Scientist: The target is gluconokinase: MGESGRMGVRRQTIAVVMGVSGVGKTTVAAELARRTGWVSLEGDDLHPEASRRKMAAGQPLSDDDRRPWLRRIAGWIGDQEAAGRSGVVTCSALKRSYRDLLREGHPSVWFVHLVAERDVLAERLRRRRGHYMPASLLASQLAALEPLQPDEPGIAVPAHRDPAAAVGQVLGMLWSGSNPSPTQPQHGGFTPVRPE

The starting nanobody, numbered sequentially along its chain, is: QVQLQESGGGLVQPGGSLRLSCAASGFTVSDYYIGWVRQAPGEGREWVSAIWQRFGIIYYADSVKGRFTIARDNVKNTLYLLMDSLKSDDTAVYYCARARGEVYNAGPGYDYWGQGTQVTVSS

Folding the sequences together gives this model.
């Protein structure tokens, strides 16, 4: 506990807003970027064209489909780190191996895992344009989810809450242990010493 | 007011089974990310299994998949860890641990821990 001026310095952060499809990643990421002034990226914009066609046809992506996409996102993360900027990017990042790929060589990465109740997600899917989505599809997405583990940097927050409240929780946890500034984007000059 | 009380540890032979219990009070188990963390002598803490029933989340460490099962009883407000096919590497103090509030911080600290229960797998 008892930390003095050392905790008054905010570290460079690339927040990766993650979670199952439809959980509200874009909405929370937009609010986080608005509140902090951080640069932002819609991770889906970096999918290769072949993967975009698969998704438009309703086909699931394989791990092989995702690997080049994740590398492009990791590249963007590295560009922000080199420029001394903080940022936010959306990426489902449901498997530990995907998150490990994003983090390798990128100490600024911090995950924001959005979670929602299964029945809330099922109801949202059921109501879209009168179509009924099979329970097995939702179950498959949730079964693929590997939640954040204790050795991964990040926070899990409920997505069913107001985005502003969720972002308040994210920033409170990210900047805890110091007298937090109201909103202070990280600008080059300081990155906290890694706690290893 | 939040309290976690583990029980069910003991000495077993390799291949044996144990059931650990975590009696919880002061909160409803299904509303929180809660699970089992173990610490072997001279080692760091390892998150073994967790459940966040409200959001349909279940986690098992690779080292225990297929051998351990997390379970709960909502009436008793109790969390369980069913451990089968125990190995000497499973020897550790096992803690029931709950995340702070309605979120969990994957960095430093879960805020609520039990006292721990010793599991010893002796050849």
């Amino acid at each position: 506990m008892g930390e003095s001026g050392r905790m008054g310095v905010r570290r460079q952060t690339i927040a990766v807003v993650m979670g199952v499809s439809g959980v509200g990643k874009t909405t929370v990421a937009a609010e986080l970027a608005r509140r902090t002034g951080w640069v932002s990226l819609e991770g889906d914009d970096l999918h290769p064209e072949a993967s975009r066609r698969k998704m438009a046809a309703g086909q699931p992506l394989s791990d092989d489909d995702r690997r080049p996409w994740l590398r492009r996102i990791a590249g963007w993360i590295g560009d922000q780190e080199a420029a001394g900027r903080s940022g936010v990017v959306t990426c489902s990042a449901l498997k530990r191996s995907y998150r490990d790929l994003l983090r390798e060589g990128h100490p600024s990465v911090w995950f924001v895992h959005l979670v929602a109740e299964r029945d809330v997600l099922a109801e949202r899917l059921r109501r879209r344009r009168g179509h009924y989505m099979p329970a097995s599809l939702l179950a498959s997405q949730l079964a693929a989810l590997e939640p954040l583990q204790p050795d991964e940097p990040g926070i899990a927050v409920p997505a069913h809450r107001d985005p502003a409240a969720a972002v308040g929780q994210v920033l409170g946890m990210l900047w805890s242990g110091s007298n937090p500034s109201p909103t202070q984007p990280q600008h080059g000059g300081f990155t906290p010493v890694r706690p290893e | 007011q939040v309290q976690l009380q583990e029980s069910g540890g003991g000495l077993v032979q390799p291949g044996g089974s144990l059931r650990l219990s975590c009696a919880a009070s002061g909160f409803t188990v299904s509303d929180y990310y809660i699970g089992w963390v173990r610490q072997a002598p001279g080692e760091g803490r390892e998150w073994v299994s967790a459940i966040w029933q409200r959001f349909g989340i279940i986690y098992y460490a690779d080292s225990v998949k297929g051998r351990f099962t997390i379970a709960r009883d909502n009436v008793k407000n109790t969390l369980y860890l069913l451990m089968d096919s125990l190995k000497s590497d499973d020897t550790a103090v096992y803690y029931c641990a709950r995340a702070r509030g309605e979120v969990y911080n994957a960095g430093p600290g879960y805020d609520y821990w039990g006292q721990g229960t010793q599991v010893t797998v002796s050849s």

Colleague: Every structure and binding outcome here is a computed prediction, not a measurement.

Scientist: What does Y104K do in the binder's CDR3?

Colleague: Predicted affinity decreases sharply. Tyr104 rests against target Ala156, in a strand, and their backbones share a hydrogen bond. With lysine, no reliable binding mode emerges. Lysine has the same backbone groups, so the loss probably reflects trading an aromatic ring for a flexible, charged chain.

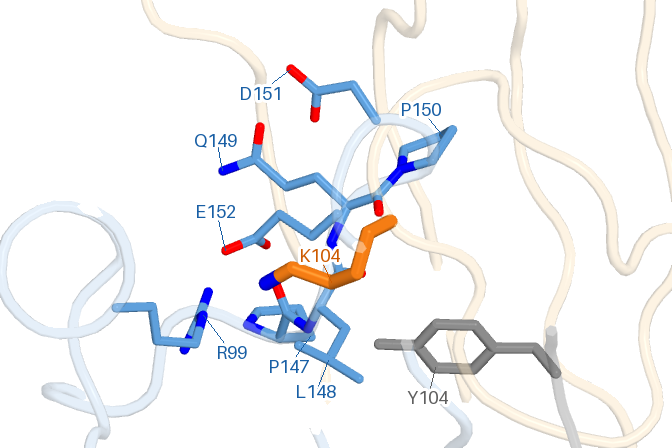
Y104K near target Leu148, Gln149 and Pro150, with the old side chain gray, the new one orange and target residues blue. Here and below, any dashes link polar atoms that lie close in one sampled model; some don't hold up in repeat predictions, and the text doesn't count them.

Scientist: How about F55V+E102R+A106Y?

Colleague: This variant is predicted to bind far more weakly, and its placement is uncertain. In the parent, CDR2's Phe55 covers target Val115, Ala116, Glu117 and Pro158. In CDR3, Glu102 only grazes the target, while Ala106 makes a backbone hydrogen bond with target Gly154. Valine may cover too little and tyrosine may crowd the strand, but neither effect is separable from the charge reversal.

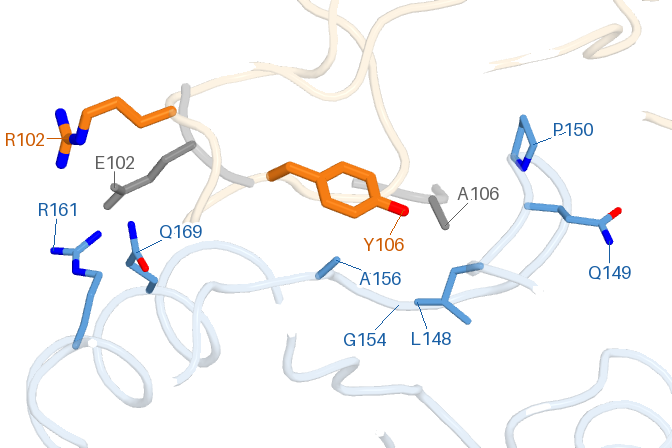
A106Y and E102R, with target Pro150, Gly154, Ala156 and Gln169.

Scientist: And F55I+Y59N+G107D?

Colleague: It underperforms badly in silico, with no dependable pose. CDR2 gives up both the Phe55 ring and the Tyr59 ring, which lies against target Gln149. CDR3's Gly107, at the edge of target Pro150 and Gly154, acquires a charge. Any of these could contribute.

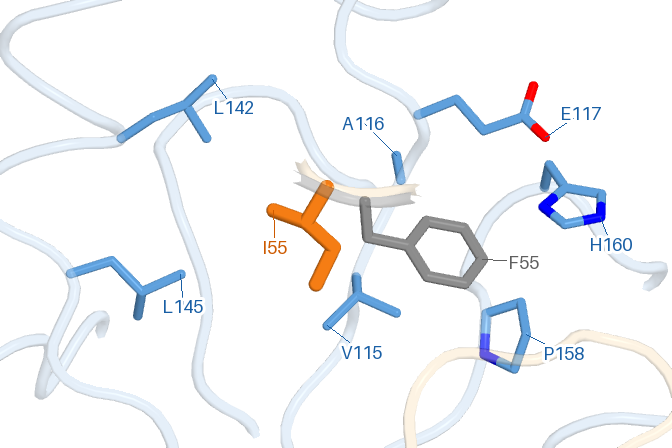
F55I beside target Val115, Ala116, Glu117 and Pro158.

Scientist: What happens with W52L alone?

Colleague: It is predicted to diminish binding greatly. CDR2's Trp52 sits on the target's strand residues Val115 and Ala156, and the leucine variant cannot be placed with confidence. Leucine is also hydrophobic, which suggests that this patch needs the breadth of the indole ring.

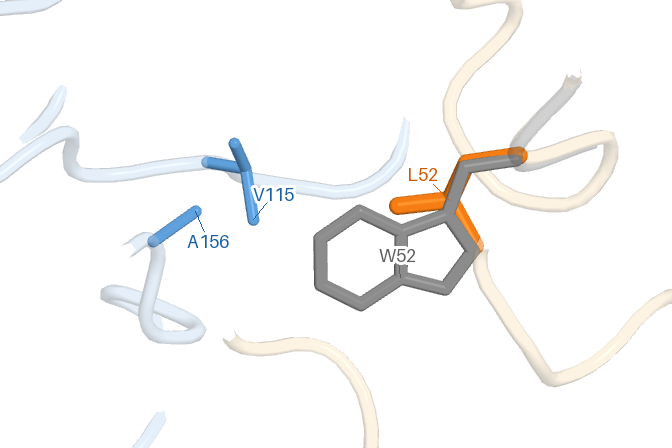
W52L with target Val115 and Ala156.

Scientist: What about N105L in CDR3?

Colleague: Predicted affinity increases substantially. Asn105 touches target Met173, in a helix; leucine keeps that contact and also reaches target Pro180. A backbone hydrogen bond appears between binder Gly107 and target Pro150 too. A hydrocarbon side chain plausibly suits these nonpolar neighbours better than an amide does. This variant becomes the parent.

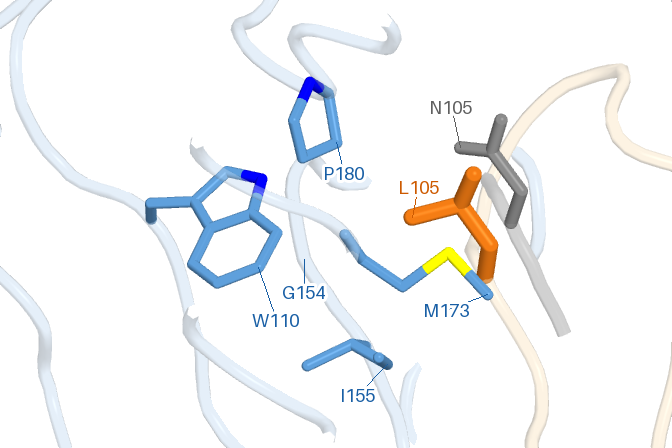
N105L among target Ile155, Met173 and Pro180.

Scientist: How does E102N+L105G+P108R compare with that parent?

Colleague: It is predicted to bind much more weakly, in a shifted pose. The binder gains some contacts: Asn102 meets target Pro158 and hydrogen-bonds to target Gln169, and Arg108, replacing a peripheral proline, reaches target Met173. But binder Gly105 only skims the surface where leucine was seated. Lost packing and a more flexible CDR3 may outweigh the gains.

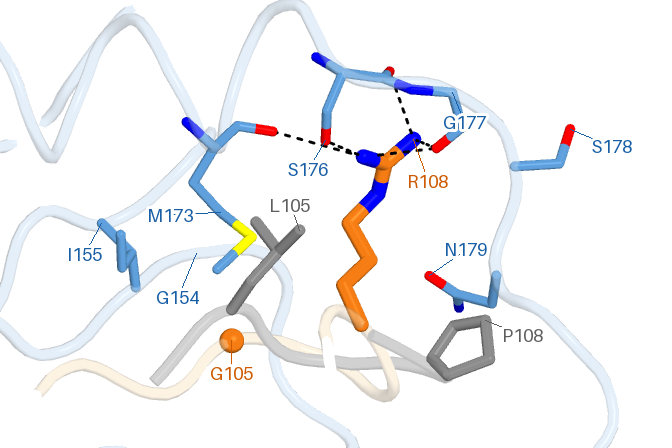
P108R and L105G near target Gly154, Ile155 and Met173.

Scientist: And larger aromatics, with F55W+L105Y+Y110W?

Colleague: Predicted affinity decreases steeply, and no convincing complex forms. Binder Phe55 and Leu105 already fit against the target, whereas CDR3's Tyr110 just brushes target Val193. The bigger rings may not fit, though there is no telling which is responsible.

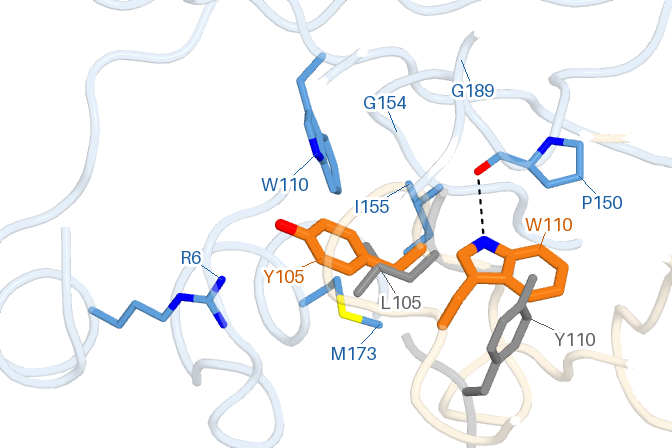
L105Y and Y110W, with target Ile155, Met173 and Gly189.

Scientist: What does V103N+L105P+G107R do to CDR3?

Colleague: It underperforms the parent in silico, and the binder moves. Asn103 retains valine's contacts with target Ile155 and Val157 but loses Gln169 and Met173. Binder Pro105 holds target Met173 without reaching Pro180, and binder Arg107 lacks glycine's backbone bond to target Pro150. Together, thinner nonpolar packing and the missing bond could explain the decline.

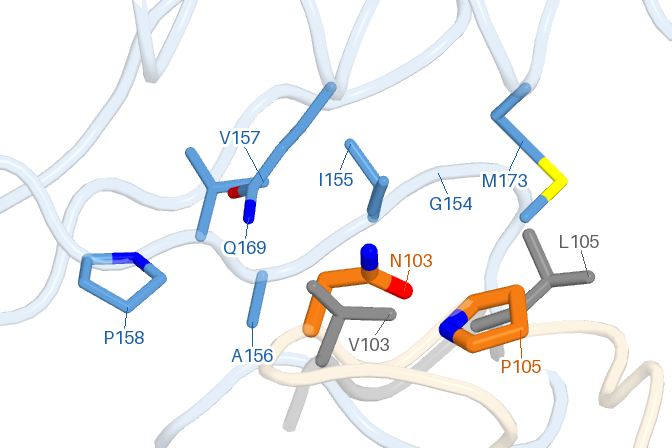
V103N and L105P beside target Ile155, Val157, Gln169 and Met173.

Scientist: How does W52F+F55N+A106K fare?

Colleague: The combination is predicted to diminish binding severely, leaving the pose unresolved. It shrinks one CDR2 ring and removes another, both facing target Val115 and Pro158. It also puts a long, charged chain where binder Ala106 nestles against target Leu148 and Pro150. Each is a plausible mismatch for these nonpolar surfaces.

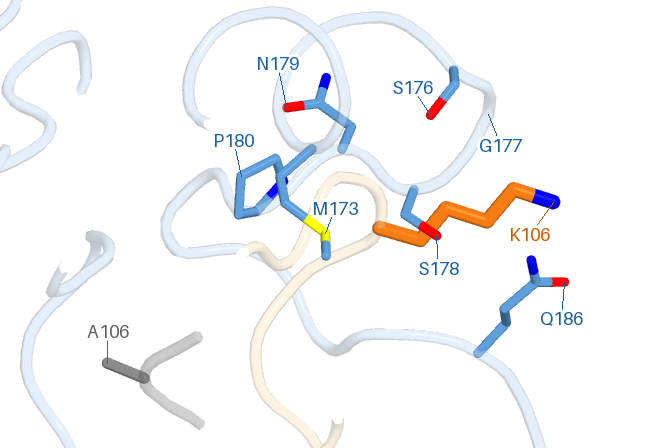
A106K with target Met173, Asn179 and Pro180.

Scientist: What about Y33L in CDR1?

Colleague: There is a large decrease in predicted affinity. Tyr33 makes only glancing contact with target Leu148 and Pro150; leucine makes no lasting contact, and the pose changes. Such faint contacts do not explain so large an effect.

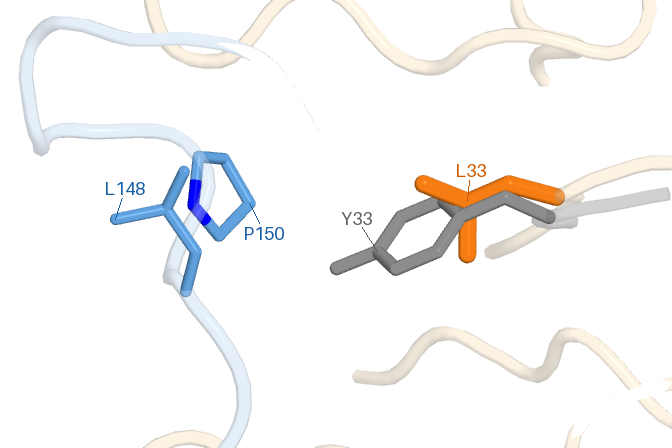
Y33L near target Leu148 and Pro150.

Scientist: And F55P+Y104T+G107R?

Colleague: It falls far below the parent in silico, without a trustworthy pose. The binder loses the Phe55 ring over target Val115 and Pro158, and the Tyr104 ring over target Ala156. Its Gly107, backbone-bonded to target Pro150, is replaced as well. The result fits a need for those rings but isolates neither.

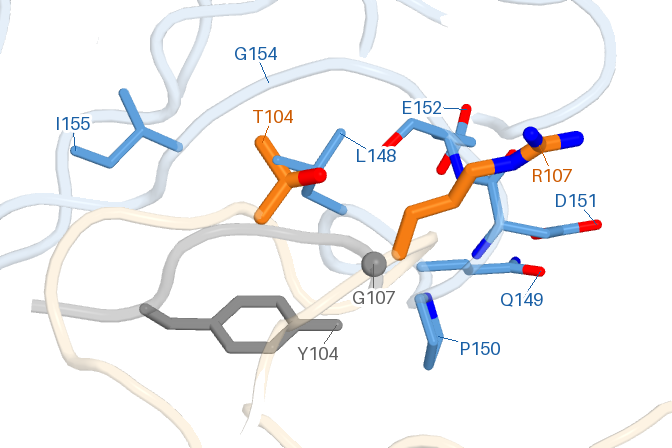
Y104T and G107R, with target Leu148, Pro150 and Gly154.

Scientist: What does A106N do by itself?

Colleague: The variant is predicted to bind more weakly. Asparagine hydrogen-bonds to the backbone of target Pro150, but gives up alanine's packing against Leu148 and Pro150 and its backbone bond with target Gly154. As the binder shifts, its Trp52, Val103 and Leu105 lose target Ala156, Gln169 and Pro180, respectively. The new polar contact apparently fails to repay that disruption.

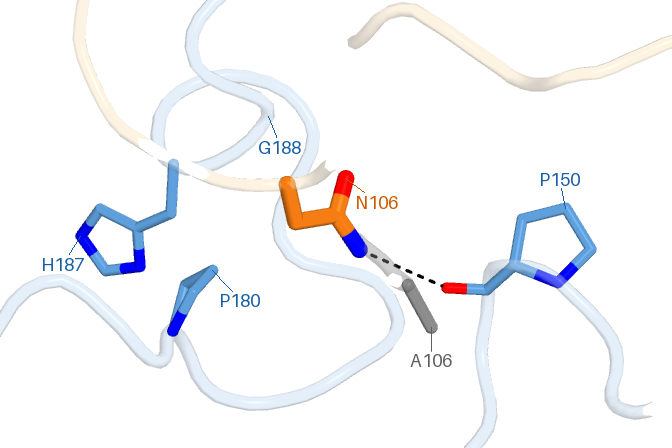
A106N with target Pro150, Pro180 and His187.

Scientist: How about Y33F+A106P+D111L?

Colleague: It outperforms the parent in silico, and all three substitutions carry forward. In a shifted pose, binder Phe33 settles on target Pro147. Binder Pro106 lies against target Leu148 and Gly154, without alanine's backbone bond, as proline has no amide hydrogen to donate. CDR3 position 111 has no persistent contact before or after.

Elsewhere, framework Trp47 gains packing and a hydrogen bond with target Gln149, which binder Tyr59 leaves, and binder Ile57 moves from target Val115 and Pro147 to Leu145. A closer fit along this target loop, perhaps with a stiffer CDR3, may be the reason, but no single substitution can take the credit.

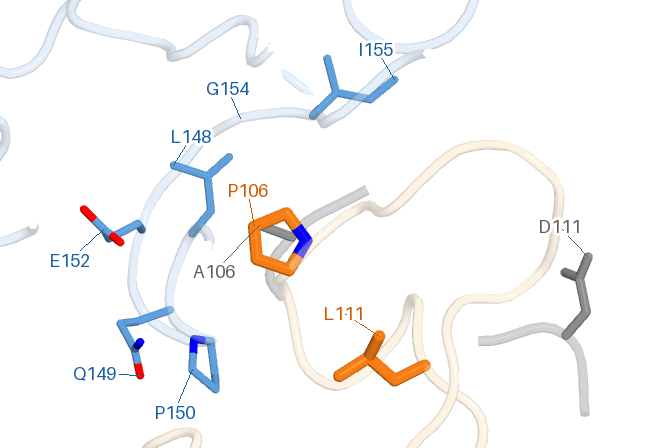
A106P and D111L, with target Leu148, Pro150 and Gly154.

Scientist: From this parent, what does F33L+E102W+Y104M do?

Colleague: Predicted affinity decreases dramatically, and the binder has no well-defined placement. In the parent, Phe33 and Glu102 contact target Pro147 and Pro158, respectively, while Tyr104 touches target Leu148 and Ala156 and hydrogen-bonds to both backbones. Losing the rings at 33 and 104 echoes the earlier single substitutions; tryptophan's share is unknown.

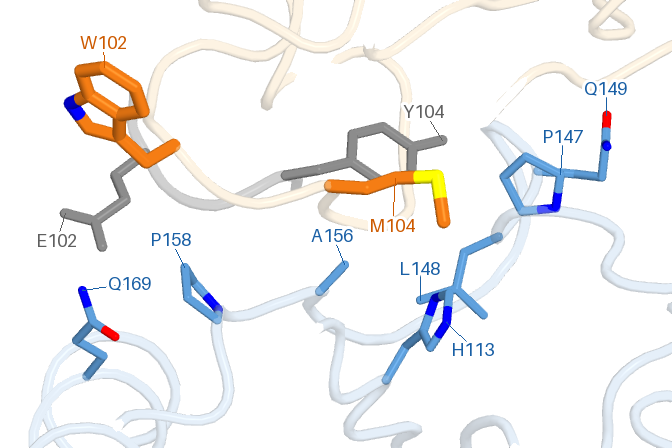
Y104M and E102W near target Leu148, Ala156 and Pro158.

Scientist: And G107R alone?

Colleague: Predicted affinity is essentially unchanged, so the parent stays. Binder Gly107 now only brushes target Pro150, and arginine, with a shift in pose, merely grazes target Asn179 and Pro180. The position seems tolerant here, though that need not hold for the earlier parent, where glycine made a backbone bond.

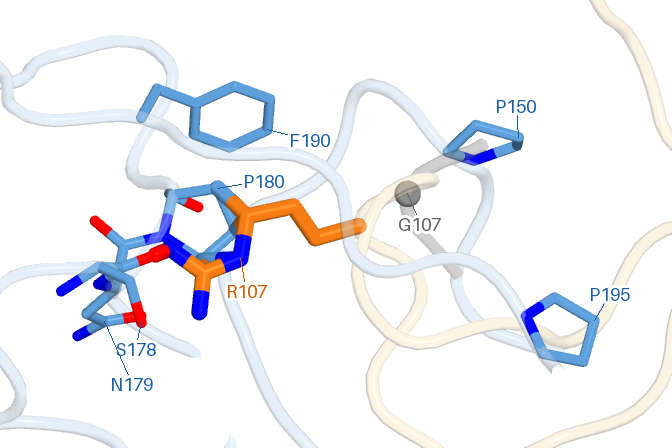
G107R with target Pro150, Asn179 and Pro180.

Scientist: Which design comes out best overall?

Colleague: The one carrying Y33F+N105L+A106P+D111L, which has a confidently modelled interface and is predicted to bind far more tightly than the start: QVQLQESGGGLVQPGGSLRLSCAASGFTVSDYFIGWVRQAPGEGREWVSAIWQRFGIIYYADSVKGRFTIARDNVKNTLYLLMDSLKSDDTAVYYCARARGEVYLPGPGYLYWGQGTQVTVSS

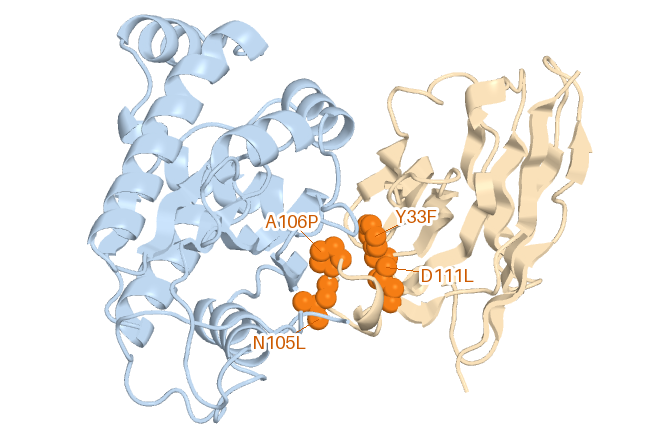
The whole final complex, with the target pale blue, the binder pale orange and side chains that differ from the start as orange spheres.

Scientist: So what does this target want from a binder?

Colleague: The predictions favor aromatic and other nonpolar side chains over its strands and the adjoining loop. Binder Trp52 and Phe55 cover the patch around target Val115, beside a salt bridge from binder Arg54 to target Glu117. Binder Tyr104 links target Leu148 and Ala156 through packing and hydrogen bonds. Single substitutions support Trp52, Tyr104 and a ring at 33, while the case for Phe55 rests on contacts and combined changes.

They also favor aliphatic side chains at binder 103 and especially 105, facing target Ile155, Val157 and Met173, and a compact nonpolar residue at binder 106. The binder's Phe33, Trp47, Ile57 and Tyr59 line the target loop from Leu145 to Pro150. They argue against replacing the central rings with smaller or charged side chains, and against giving up nonpolar packing for an isolated hydrogen bond.